Target, a TIGR01244 family phosphatase from Reinekea: MSWTQIADNYFVSPQITLADVEEASRQGFDTIICNRPDAEDPGQPTFEEISAAATRAGMACIHIPMVNINISSAQVEALKPIVAEDKKVLAYCRSGRRSAVLFEATTQG

Starting binder, a nanobody (VHH): QVKLEESGGGLVQAGGSLRLSCAASGSISRSFLLGWFRQAPGKEREFVADILVRFNAAYYADSVKGRFTIYRDNYKNTVYLQMNSLKPEDTAVYYCNAIDVGTNQQYWGQGTQVTVSS

The site spans the target's helical residues R97, A100, V101, F103, E104, A105 and Q108, strand residues T4, I6 and V12, and loop residues I69 to I71, S95, G96 and G109. Numbering is sequential along each chain, with no antibody scheme, and residues are the binder's unless marked as the target's.

All structures and binding changes here are computed, not measured. Each design mutates the template, the best sequence so far, and is compared with it.

## Design 1

With N104→V in CDR3, the template is the better predicted binder of the two. N104 rests against target N70 and hydrogen-bonds to the backbone of target I71. Valine keeps the packing but has no polar group, so the missing hydrogen bond is the likely cost.

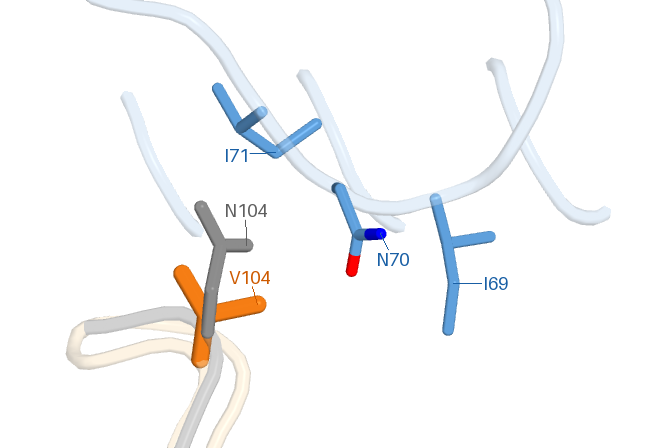
N104→V beside target I69, N70 and I71, with the old side chain gray, the new one orange and target residues blue. Each close-up shows one of several predicted models, with close polar atoms joined by dashes; the text counts only contacts that most of the models share.

## Design 2

D50→Q in CDR2 is predicted to disfavor binding strongly. D50 lies against target R97 and forms a salt bridge with it. Glutamine is longer and uncharged, and the variant has no reliable modelled placement, which suggests that the charge pair helps anchor the complex.

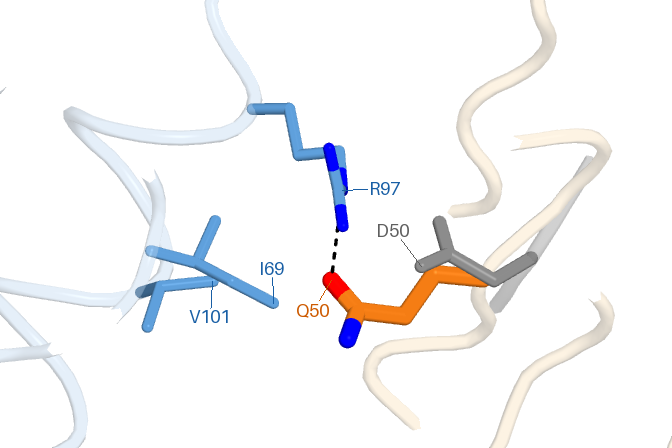
D50→Q with target I69, R97 and V101.

## Design 3

For R30→K in CDR1, the computed binding change is essentially nil. Both positive side chains only graze target E104. Elsewhere, R54 loses its hydrogen bond to target T107 at no evident cost. The template keeps R30.

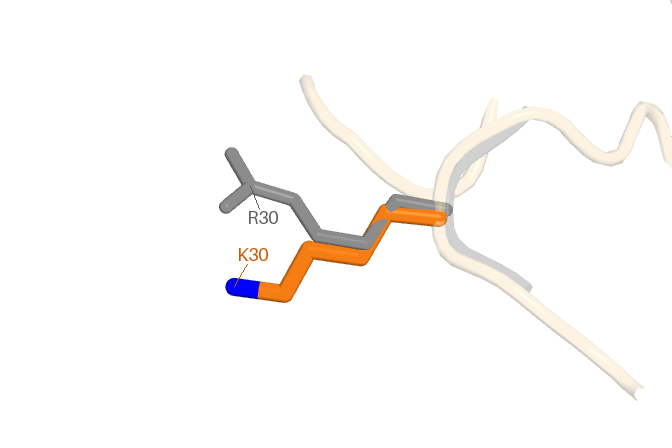
R30→K, with no target residue near enough to draw.

## Design 4

The L33→K variant, changed in CDR1, is predicted to bind far less tightly than the template. L33 sits against the hydrophobic target residues I69 and V101. Lysine would bring a charge into that patch, near target R97, a plausible reason why no dependable complex emerges.

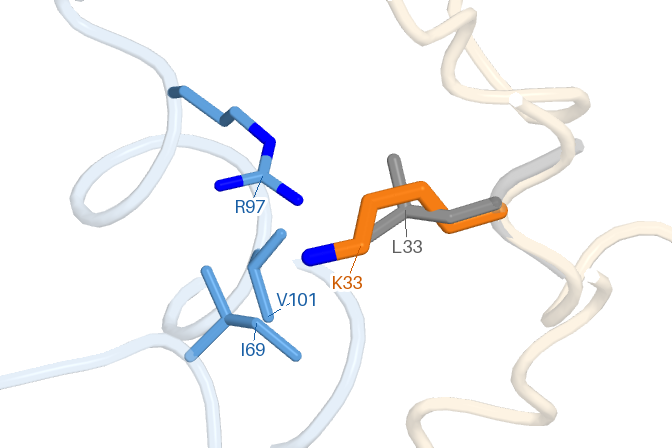
L33→K, overlaid on the template's pose, with target I69, R97 and V101.

## Design 5

The CDR2 pair D50→E and Y59→E is strongly destabilizing for predicted binding. In the template both residues touch target R97, and Y59 also covers target G96. The variant's placement is uncertain. Glutamate keeps the charge at 50 but lengthens the side chain, while position 59 loses its ring; either could be responsible.

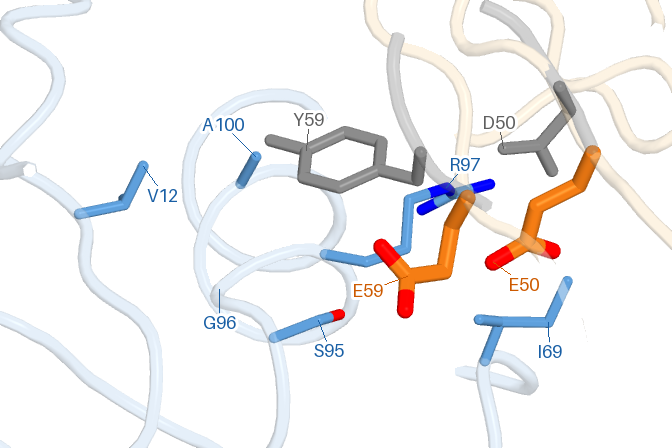
D50→E and Y59→E with target residues including S95, G96 and R97.

## Design 6

Between the template and a variant with Y59→D in CDR2 and D100→E in CDR3, the template is by far the better predicted binder. No convincing arrangement is found for the variant. D100 has no consistent target contact, so suspicion falls on losing the tyrosine's packing against target G96 and R97, though the mutations are not separated.

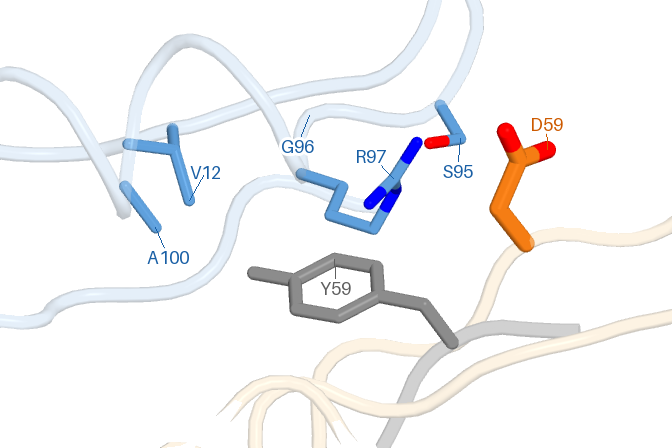
Y59→D with target V12, S95, G96, R97 and A100.

## Design 7

Together, R54→M in CDR2 and N104→L in CDR3 strongly disfavor predicted binding. R54 forms a salt bridge with target E104 and a hydrogen bond with target T107, while N104 bonds to the target I71 backbone. Hydrophobic replacements cannot reproduce these interactions, and the variant cannot be placed with confidence. Each mutation's share is unknown.

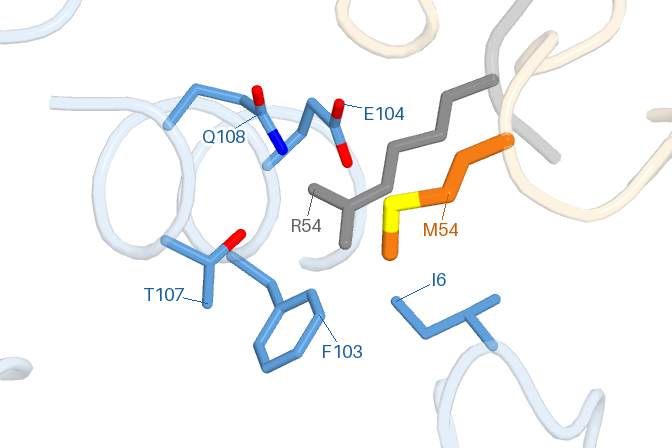
R54→M with target I6, F103, E104, T107 and Q108.

## Design 8

For A57→L in CDR2, computed binding increases. Alanine makes no lasting contact, whereas leucine reaches T4 on a target strand. Nearby, Y59 gains packing on target S95 and a hydrogen bond to the target G96 backbone. The larger side chain probably fills unused space and may help seat the loop. L57 joins the template.

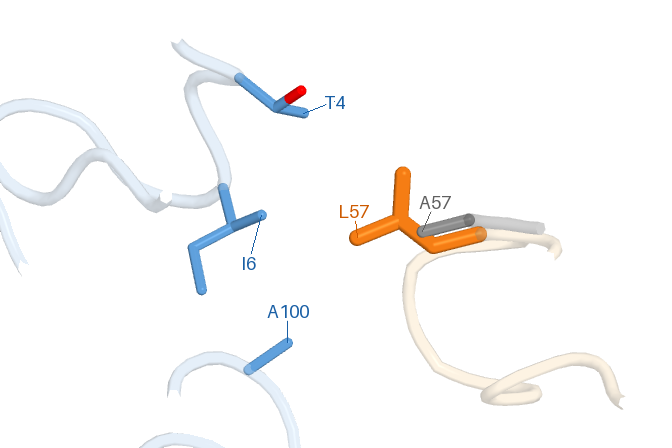
A57→L with target T4, I6 and A100.

## Design 9

With V101→I in CDR3, the complex is predicted to hold about as tightly as the template's. Either side chain lies against the target's own V101, E104 and A105, so the extra carbon finds no new partner. Contacts of L52 with target V101 and of N104 with target N70 drop away. The template keeps valine.

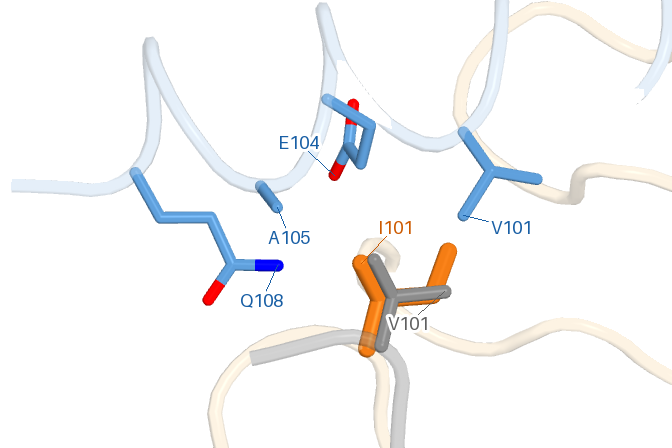
Binder V101→I with target V101, E104, A105 and Q108.

## Design 10

Q106→R in CDR3 is destabilizing for predicted binding. Glutamine only brushes target N70, while arginine hydrogen-bonds to it, so the contacts do not explain the decline. A new hydrogen bond does not guarantee a gain.

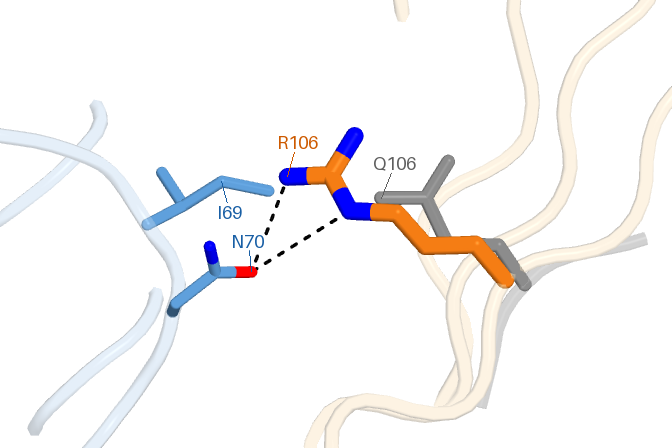
Q106→R with target I69 and N70.

## Design 11

Of the template and its R30→L variant in CDR1, the variant is the better predicted binder. Leucine, like arginine, hardly reaches target E104. Elsewhere, R54 gains packing on target Q108 but loses its hydrogen bond to target T107, S31 loses its bond to target Q108, and F55 leaves target E104.

These shifts do not clearly account for the gain. Since lysine was neutral here, removing the positive charge may matter indirectly. L30 is carried forward.

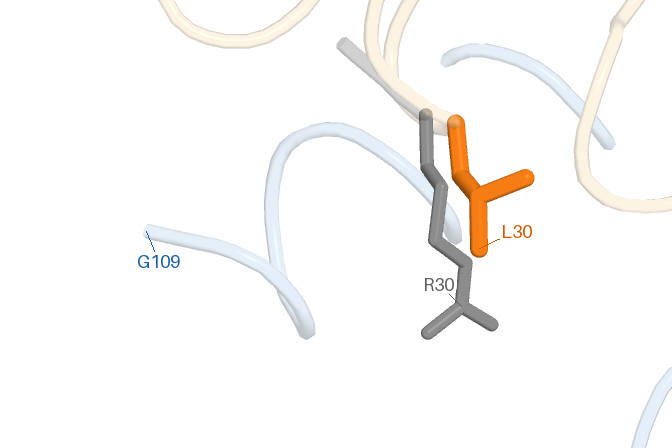
R30→L with target G109.

## Design 12

Applied to the template, F55→E and Y59→L in CDR2 strongly disfavor predicted binding. F55 nestles against target I6 and F103, and Y59 lies over target S95 to R97. Without the two rings, the model finds no trustworthy fit. A charge on a hydrophobic patch and the loss of tyrosine's flat face are both plausible causes.

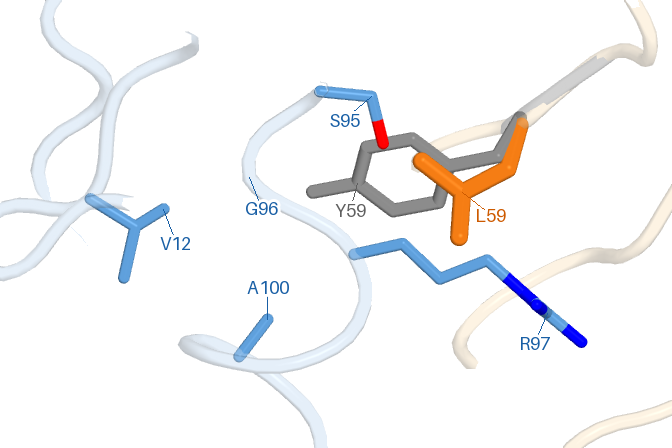
Y59→L, overlaid on the template's pose, with target V12, S95, G96, R97 and A100.

## Design 13

For R54→N in CDR2, computed binding decreases. Asparagine still touches target E104 but gives up the salt bridge and the packing on target Q108. S31 gains a hydrogen bond to target E104 and F55 regains contact with it, apparently without making up for arginine's charge and reach.

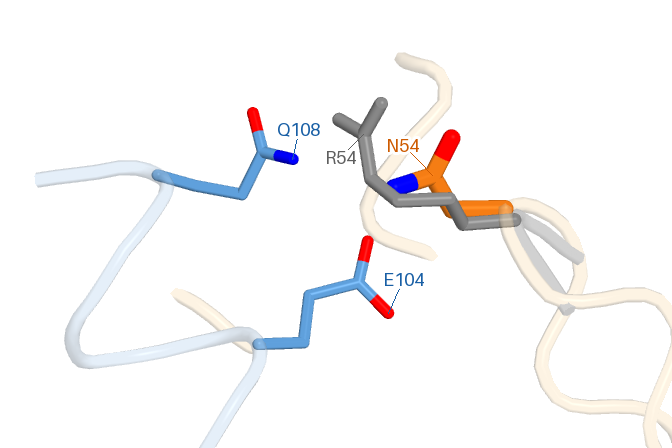
R54→N with target E104 and Q108.

## Design 14

The D50→S variant in CDR2 is expected to bind much less tightly than the template. Serine scarcely reaches target R97, the salt bridge is gone, and L33 loses contact with target I69. Small serine and longer glutamine both fare badly, pointing to the negative charge they lack.

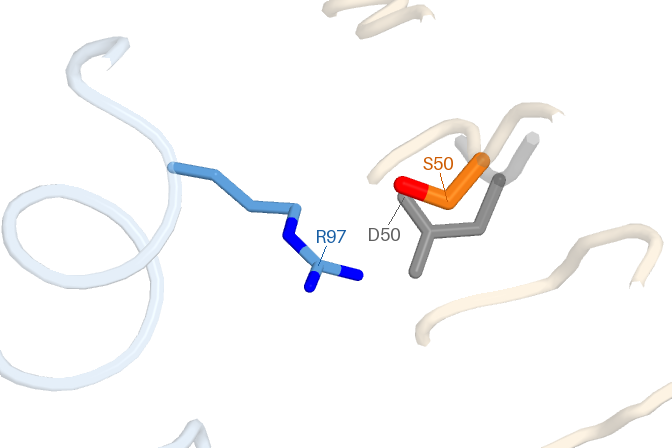
D50→S with target R97.

## Design 15

L33→F in CDR1 is strongly destabilizing for predicted binding. Leucine's packing on target I69 and V101 gives way to an unresolved binding mode. Phenylalanine is hydrophobic too, so this result and the lysine one suggest that the space demands the right shape as well as nonpolar character.

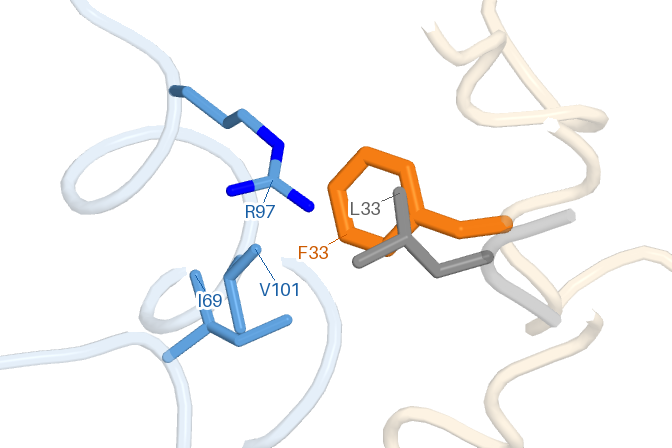
L33→F with target I69, R97 and V101.

## Design 16

With I99→F and G102→L in CDR3, the variant is the better predicted binder of the two. I99 makes only glancing contact with target I69 in the template, whereas phenylalanine packs against it. Glycine has no stable contact, whereas leucine reaches target A105 and Q108. S31 also gains packing and a hydrogen bond with target E104.

Added nonpolar surface probably helps, though neither mutation can be credited alone. Both are kept.

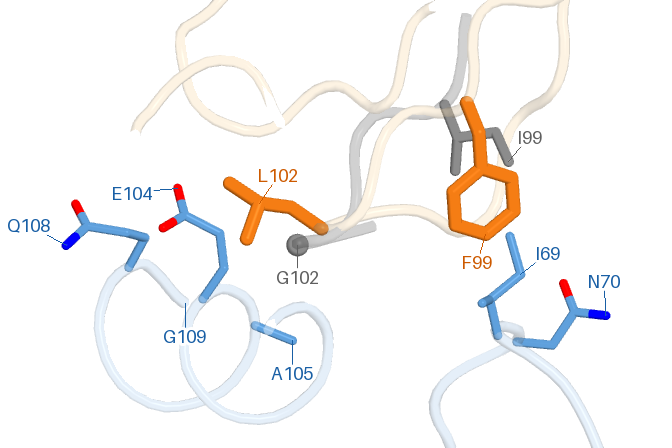
I99→F and G102→L with target I69, N70, E104, A105, Q108 and G109.

## The resulting complex

The best design carries R30→L, A57→L, I99→F and G102→L. It is predicted to bind far better than the starting nanobody, with a confidently modelled interface.

Its sequence: QVKLEESGGGLVQAGGSLRLSCAASGSISLSFLLGWFRQAPGKEREFVADILVRFNLAYYADSVKGRFTIYRDNYKNTVYLQMNSLKPEDTAVYYCNAFDVLTNQQYWGQGTQVTVSS

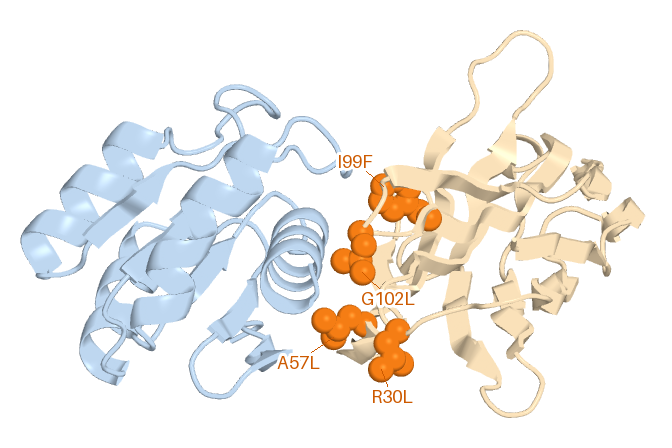
The whole final complex, with the target pale blue, the binder pale orange and the side chains that differ from the start as orange spheres.

## What this target wants

The predictions favor complementary charges at two points: aspartate at binder position 50 for target R97, and arginine at 54 for target E104. Between the charged and polar contacts, they favor a closely fitting leucine at 33 against target I69 and V101. Asparagine at 104 supplies a hydrogen bond to the target I71 backbone.

The aromatic F55 and Y59 appear worth keeping over target I6 and F103 and target S95 to R97, although both were changed only in paired mutations. Valine or isoleucine serves at binder position 101.

Predicted gains come from larger hydrophobic side chains where contact was sparse: leucine at 57 toward target T4, and phenylalanine at 99 together with leucine at 102 toward target I69, A105 and Q108. Leucine at 30 is also favored, for unclear reasons.

The predictions argue against neutralizing either salt bridge, putting lysine or phenylalanine at 33, trading the amide at 104 for a hydrophobic group, or placing arginine at 106.